The target was the bacterial protein annotated as "N-terminal of MaoC-like dehydratase domain-containing protein", or possibly a single domain of it.

Target sequence: MYLDKFKIKDQLCEFDIELNEEYIFDYYNSCGINFHDYQYVFPTELATLSLKYFLEKFPIPNGSIHTSQEIEITTPIKIGSKLTCRAFLDSIKEIRGRGIVIVNIKYTKSKKILGHANATLLVPLS

Starting minibinder sequence: MSLLDLVHKAFLESSSSSPKEAAKYIKEAYPEYFRKGGIKPAKVEVELDGPTEPGPYRLRIRAIFD

Backbone model:
């Protein structure tokens, strides 16, 4: 099963992301939305980028579905920020012939915690 | 279109209204998203707090199965 070689609370990976204007503009375009002049990054943009980088390191199996997303930002994040993302295995369970995996990603800038996100992935067992 | 793209579009298109309106849009779009994935949740819960500049906010979207 996906990520089953790790233990609960293991750090899976660490990576940096840059929330530059070019990336934010491309993200709005991919959603079919006109760019707005925001000072701060939307939590969905942050979750999308960090999950993309995570899945490049740990490709999700075919037939997997992203079923739930939680994110909480406690400190506003300016466009142009460079963040460190640390991904952790929050939960891995088998229920009704499918795997349920929760990946937690914590966001920091200059050692200050800015927020976190949980992605729930429904994955095939084999 | 990913789950997060749906949420982001709904949030931006209704951000001047209320989180309740964004949640309604997301709930109306989710049957197609999950149908393409071959699953049918019993319920989809959506909680959105934001954006409020500058301030913390929270997003929670959960597919619930029986």
């Amino acid at each position: 099963m996906y990520l089953d070689k790790f233990k609960i609370k293991d750090q899976l990976c660490e990576f940096d992301i840059e929330l530059n204007e070019e990336y934010i503009f491309d993200y709005y375009n991919s959603c079919g939305i006109n760019f707005h002049d925001y000072q701060y990054v939307f939590p969905t943009e942050l979750a999308t980028l960090s999950l993309k980088y995570f899945l490049e390191k740990f490709p999700i199996p075919n037939g997997s579905i992203h079923t739930s997303q939680e994110i909480e930002i406690t400190t506003p994040i300016k466009i142009g920020s460079k963040l460190t993302c640390r991904a952790f295995l929050d939960s891995i369970k088998e229920i009704r012939g499918r795997g349920i995996v929760i990946v937690n990603i914590k966001y920091t800038k200059s050692k200050k915690i800015l927020g976190h996100a949980n992605a729930t992935l429904l994955v095939p067992l084999s | 279109m990913s789950l997060l793209d749906l949420v982001h579009k709904a949030f931006l298109e209704s951000s001047s209204s209320s989180p309740k309106e964004a949640a309604k849009y997301i709930k109306e779009a989710y049957p197609e998203y999950f149908r393409k994935g071959g699953i049918k949740p019993a319920k989809v819960e959506v909680e959105l707090d934001g954006p409020t500049e500058p301030g913390p906010y929270r997003l929670r979207i959960r597919a619930i199965f029986d």

All structures and outcomes described here were computed by structure prediction, and none was measured experimentally.

The first mutant, Y33->E, was predicted to bind worse than the starting design. Y33, in the binder's second helix, had donated a hydrogen bond to the backbone of target H66, and with glutamate the complex could not be modelled reliably. A shorter, negatively charged side chain is probably a poor substitute for that donor.

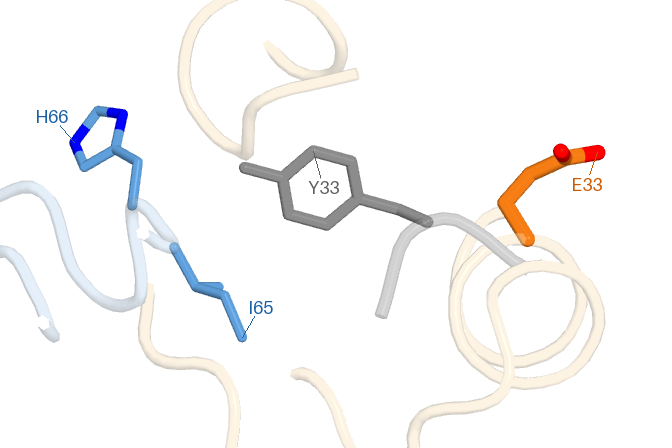
The Y33->E edit beside target I65 and H66, with the old side chain in gray, the new one in orange and target residues in blue. Here and below, any dashes link polar atoms that lie close in one sampled model; the description keeps to bonds found in a majority of the models.

L12->V left computed binding essentially unchanged and was not kept. In the binder's first helix, L12 lay against target Y28, I33 and F42, whereas the shorter valine reached only I33. The aromatic contacts appeared dispensable at this stage.

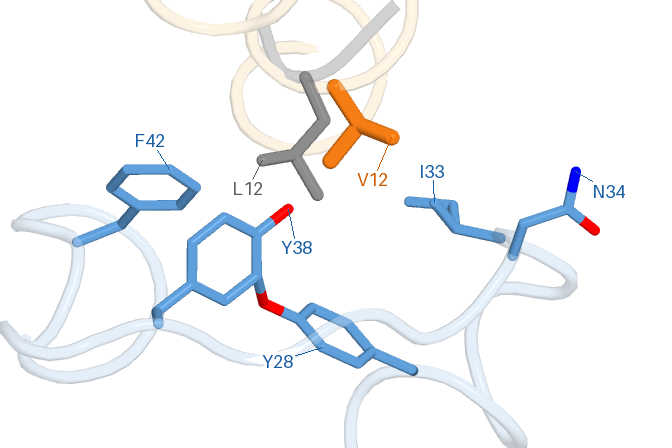
The L12->V edit with target Y28, I33, N34, Y38 and F42.

The F11->M mutant scored level with the parent sequence, which was retained. Methionine took over the first-helix phenylalanine's contact with target F42, although binder D5 lost touch with target C31. A flexible nonpolar side chain seemed to serve about as well here as a ring.

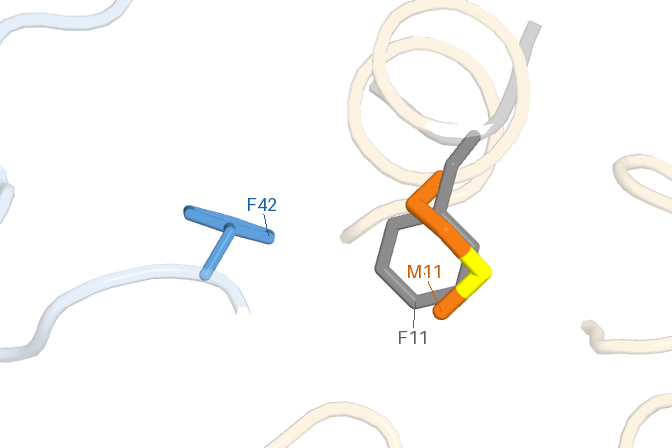
The F11->M edit next to target F42.

Computed binding went down with L4->Y. L4, near the start of the first helix, nestled among target A47, T48, H66 and Q69, between a helix and a strand. The mutant had no dependable placement on the target, possibly because this space could not accommodate a large ring with a polar tip.

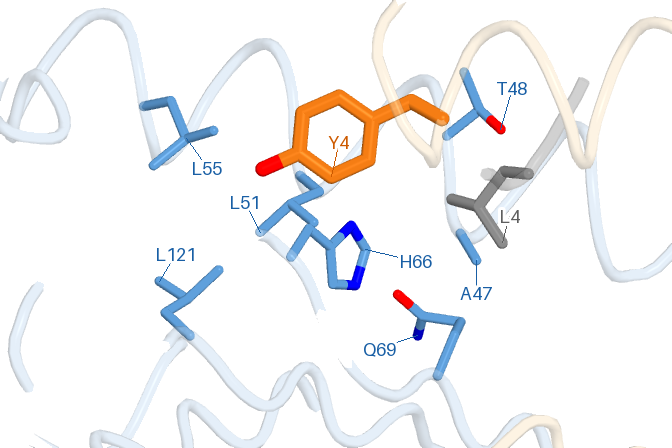
The L4->Y edit among target A47, T48, L51, L55, H66, Q69 and L121.

Together, H8->N and E13->R were predicted to improve binding, and this mutant became the parent sequence. In the first helix, H8 had rested against target Y27, Y28, F42, T44 and E45. N8 touched a smaller area but formed hydrogen bonds with target Y27, T44 and T48, whose hydroxyl groups suit an amide that can both donate and accept. Binder L3 also gained a backbone hydrogen bond to target H66, while the D5 and F11 contacts with target C31 and F42, respectively, were lost. Position 13 made no stable contact with either residue. The asparagine's bonds offer a plausible explanation, but the edits were not tested separately.

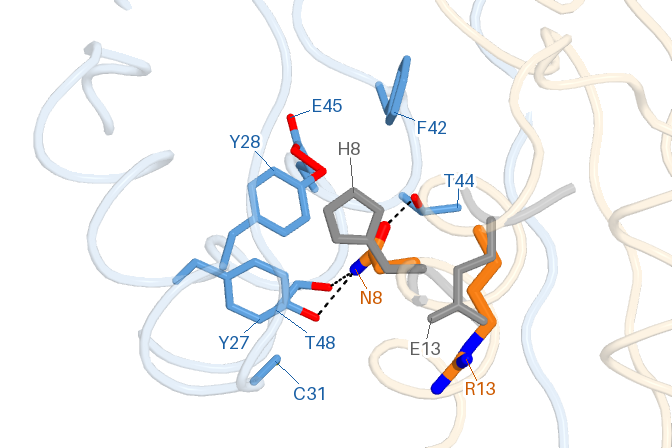
The H8->N and E13->R edits, shown with target Y27, Y28, C31, F42, T44, E45 and T48.

The mutant carrying S2->R and L3->K scored far below the parent sequence. Binder S2 had only grazed target H66, but L3, at the start of the first helix, had lain against H66 and S68 in addition to making its backbone hydrogen bond. No reliable binding arrangement emerged for the mutant. Losing the leucine's nonpolar surface, introducing adjacent positive charges, or both may have been responsible.

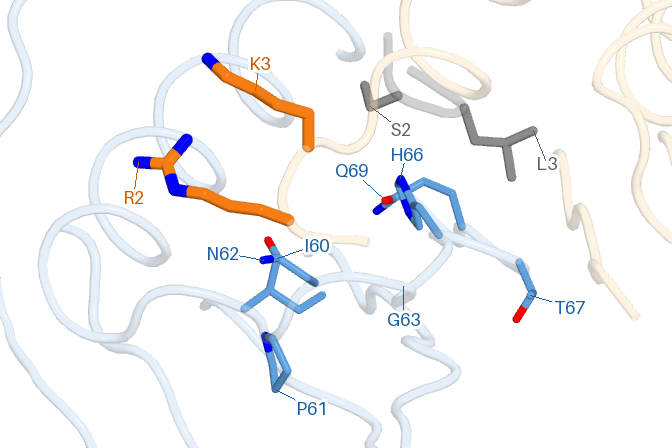
The S2->R and L3->K mutant overlaid on the earlier design's pose, with target I60, P61, N62, G63, H66, T67 and Q69.

I39->L was predicted to impair binding. The isoleucine, in a binder loop, contacted target I65 and L122, and leucine kept only I65. Binder A63 also stopped resting against target T67. Since the two side chains are the same size, the difference may have arisen from the position of the branch.

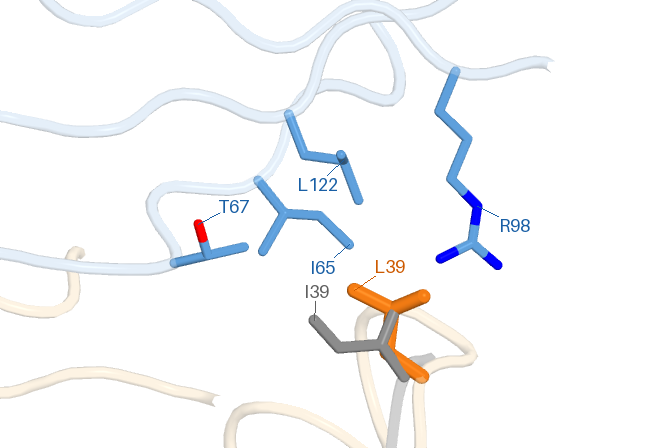
The I39->L edit near target I65, T67, R98 and L122.

Combining L3->N with K9->F lowered computed binding. The polar N3 held none of the leucine's contacts with target H66 and S68, and F9, like K9 in the parent sequence, found no consistent partner. The binder shifted on the target: L4 left target A47 and Q69, and V7 left target T44. Elsewhere, binder P56 met target T74 and R58 formed a salt bridge with target E70, without making up the deficit. The pattern suggested that L3 helped seat the first helix, although K9->F may also have contributed.

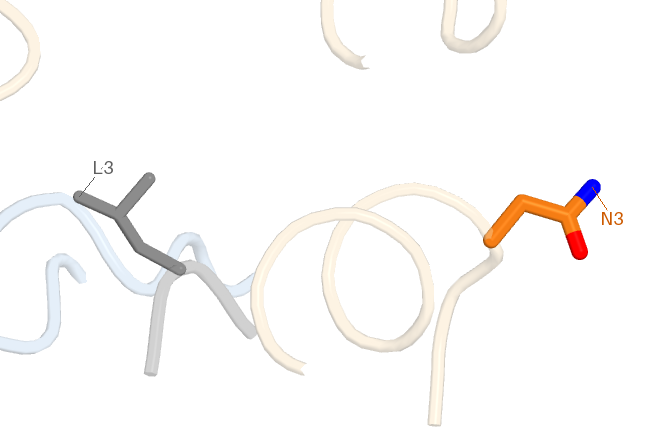
The L3->N edit with the old binder overlaid on the new pose, where no target residue is near enough to be drawn.

With V7->N and Y33->I, the binder was predicted to bind much worse. V7 in the first helix had contacted target T44, and Y33 had bonded to the backbone of target H66; the mutant's position on the target was too uncertain to assign contacts. Isoleucine cannot donate a side-chain hydrogen bond, so the result agreed with Y33->E in pointing to a role for tyrosine. The effect of making position 7 polar could not be separated from this.

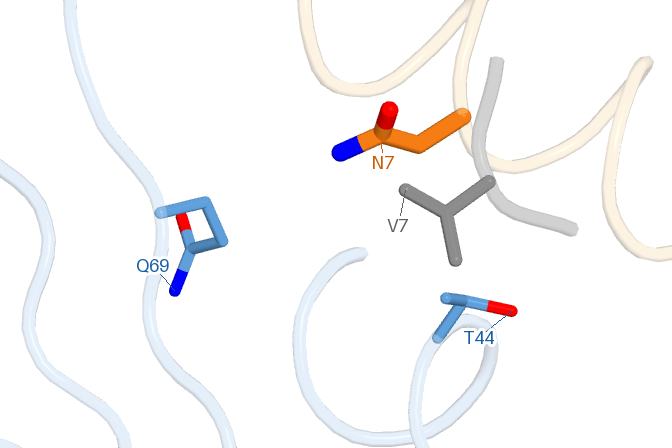
The V7->N edit beside target T44 and Q69.

I39->V made no appreciable difference to computed binding and was not adopted. Like leucine, valine in this loop kept target I65 and lost L122, while binder F65 gained a contact with target T67. Loss of L122 alone therefore did not account for the leucine result. Valine and isoleucine both branch at the beta carbon, a shape this position may prefer.

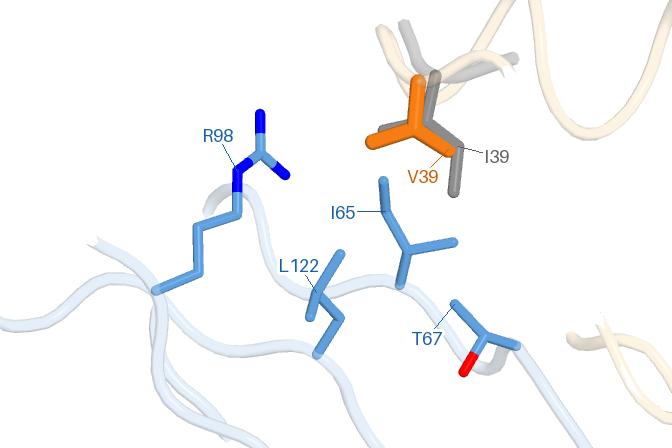
The I39->V edit near target I65, T67, R98 and L122.

The T52->V and E53->H mutant scored above the parent sequence and replaced it. Neither original residue, in the loop before the binder's second strand, had engaged the target consistently. V52 just brushed target P43, whereas H53 hydrogen-bonded to target D37 and lay against D37 and F42. Binder K9, F11 and P56 also picked up contacts with target C31, F42 and T74, respectively. Replacing a negative charge near an aspartate with a ring able to donate a hydrogen bond is chemically sensible, though neither edit was tried alone.

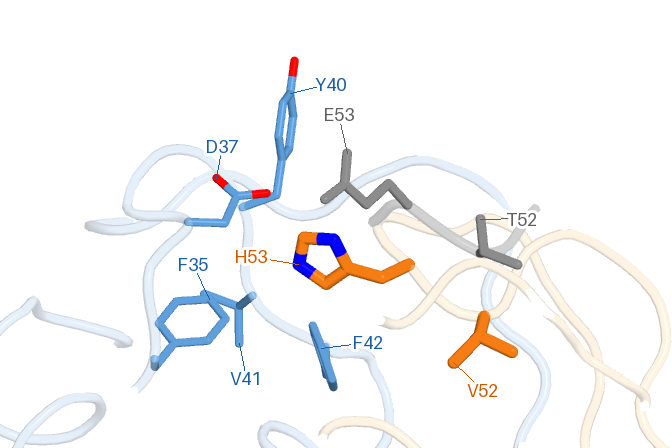
The T52->V and E53->H edits with target F35, D37, Y40, V41 and F42.

Computed binding fell sharply with L3->T. The threonine hydrogen-bonded to target H66 but gave up the leucine's close fit against H66 and S68. Binder Y33 and Y57 lost their hydrogen bonds to the backbones of target H66 and T44, respectively, and A63 lost its packing against target T67, which binder Y30 now touched. This single edit implicated position 3 directly: the leucine's nonpolar bulk apparently supported the surrounding interface in a way that a small polar residue could not.

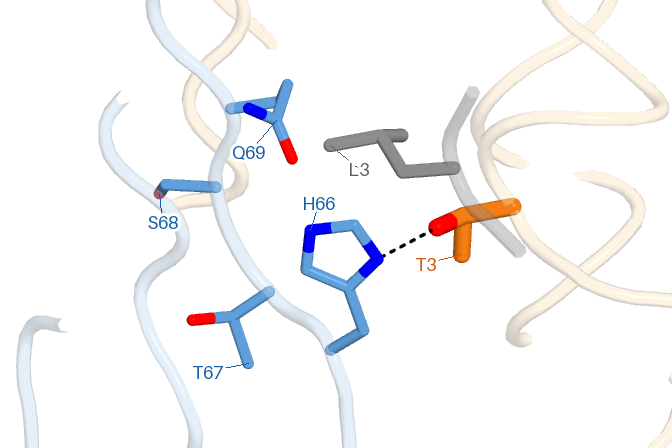
The L3->T edit alongside target H66, T67, S68 and Q69.

P56->D was also predicted to weaken binding greatly. The proline, just before the binder's second strand, had sat against target T74, T75 and P76, while aspartate made only glancing contact with I73, T74 and P76. Binder K9 lost target C31, and both F11 and Y57 lost their interactions with target T44. A new salt bridge between binder R58 and target E72 and a contact between binder P54 and target Y38 did not compensate. Proline's rigid, nonpolar ring probably both shaped the loop and fitted this uncharged surface.

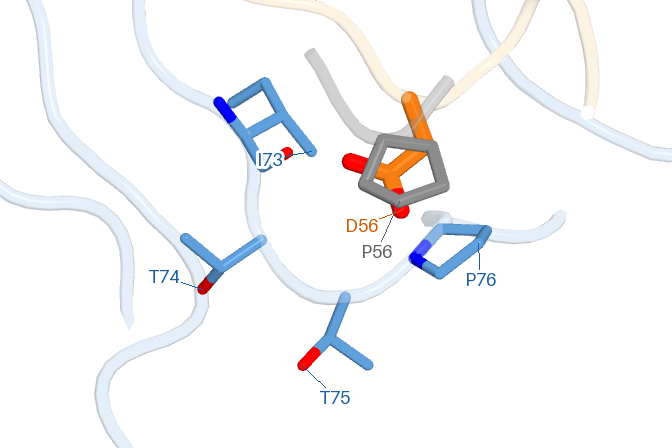
The P56->D edit against target I73, T74, T75 and P76.

The Y57->L mutant scored far above the parent sequence and was carried forward. In the binder's second strand, leucine preserved the tyrosine's contact with target P43 and its main-chain pairing with target I73, but could not make the hydrogen bond to the backbone of T44. Binder L3 gained a contact with target T67, and H53 with target F35. A smaller aliphatic side chain may have let the binder settle more closely, although these modest changes did not fully explain the size of the gain.

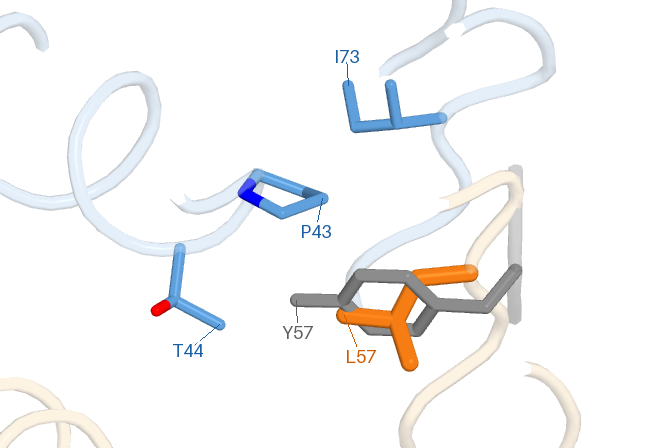
The Y57->L edit with target P43, T44 and I73.

Pairing L3->T with I61->V sent computed binding far below that of the new parent sequence. T3 touched target H66 and bonded to its backbone, but no longer reached T67 or S68. V61, in the second strand, kept the main-chain pairing with target Q69 and added a backbone hydrogen bond to S68. Binder Y33 again lost its bond to target H66, and A63 lost both its packing against T67 and its bond to S68, despite new interactions of binder Y30 with target T67 and F34 with target I65. The resemblance to L3->T alone suggested that threonine was the main cause, leaving the effect of I61->V unresolved.

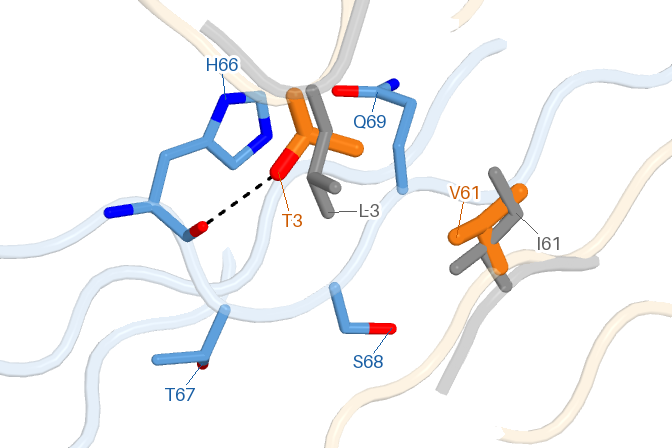
The L3->T and I61->V edits with target H66, T67, S68 and Q69.

A mutant with L12->V and Y30->F was predicted to bind worse. By this stage, binder L12 spanned target Y28, C31, I33, F35 and F42, of which valine retained only C31 and I33. Binder R62 also lost contact with target S68. Position 30, in the second helix, had no lasting target contact before or after the edit. Because L12->V had earlier been neutral, either the leucine mattered more in this parent sequence or removing the Y30 hydroxyl carried an indirect cost.

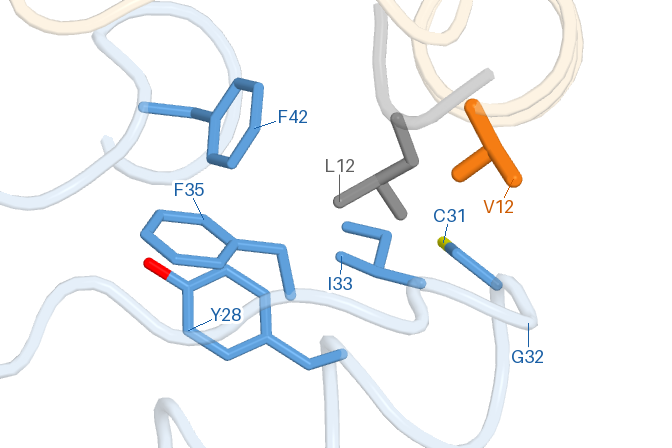
The L12->V edit among target Y28, C31, G32, I33, F35 and F42.

L4->I with F65->W scored below the parent sequence. I4 touched the same target residues as leucine, namely A47, T48, L51, H66 and Q69, and W65, near the binder's C-terminus, skimmed target T67 as phenylalanine had. The contacts did not explain the decline. Isoleucine's lower helix propensity or tryptophan's bulk could have played a part.

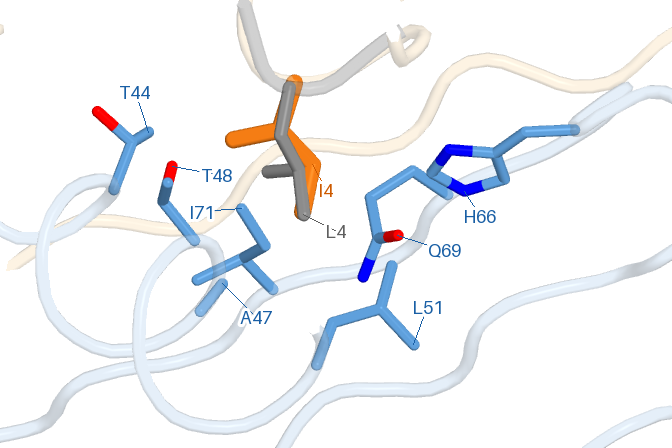
The L4->I edit among target T44, A47, T48, L51, H66, Q69 and I71.

The best design overall was thus the mutant obtained with Y57->L, which also carried H8->N, E13->R, T52->V and E53->H. It was predicted to bind far better than the starting design, and its interface was modelled with confidence.

Final sequence: MSLLDLVNKAFLRSSSSSPKEAAKYIKEAYPEYFRKGGIKPAKVEVELDGPVHPGPLRLRIRAIFD

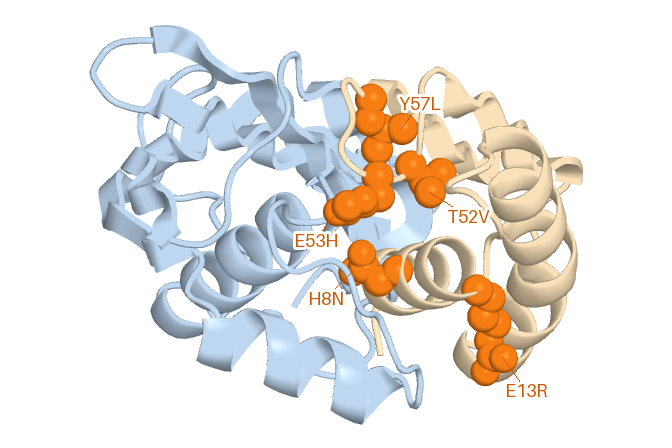
The whole final complex, with the target in pale blue, the binder in pale orange and side chains that differ from the start as orange spheres.

For this target, the predictions favored a binder that paired a strand with the target's T67 to I73 segment, through the backbones of binder L57, L59, I61 and A63, and laid a helix across the adjoining surface. On that helix, the best design had leucine at position 3 against target H66 to S68, leucine at position 4 beside target A47, T48 and L51, and a small amide at position 8 among the hydroxyls of target Y27, T44 and T48. Nonpolar residues at binder positions 7, 11 and 12 covered target T44 and the patch around I33 and F42, with methionine tolerated at position 11 when tested early.

Elsewhere, the predictions favored tyrosine at binder position 33 as a donor to the backbone of target H66, a beta-branched residue at 39 beside target I65, proline at 56 against target T74, and leucine rather than tyrosine at 57 over target P43. Histidine at 53 appeared to suit target D37 and the neighboring aromatics, although, like N8, it was introduced only alongside another edit. The predictions argued against polar or charged residues at binder position 3, tyrosine at 4, glutamate at 33, leucine at 39 and aspartate at 56. Added hydrogen bonds or salt bridges did not rescue computed binding in mutants that gave up the close nonpolar fit of L3 or P56.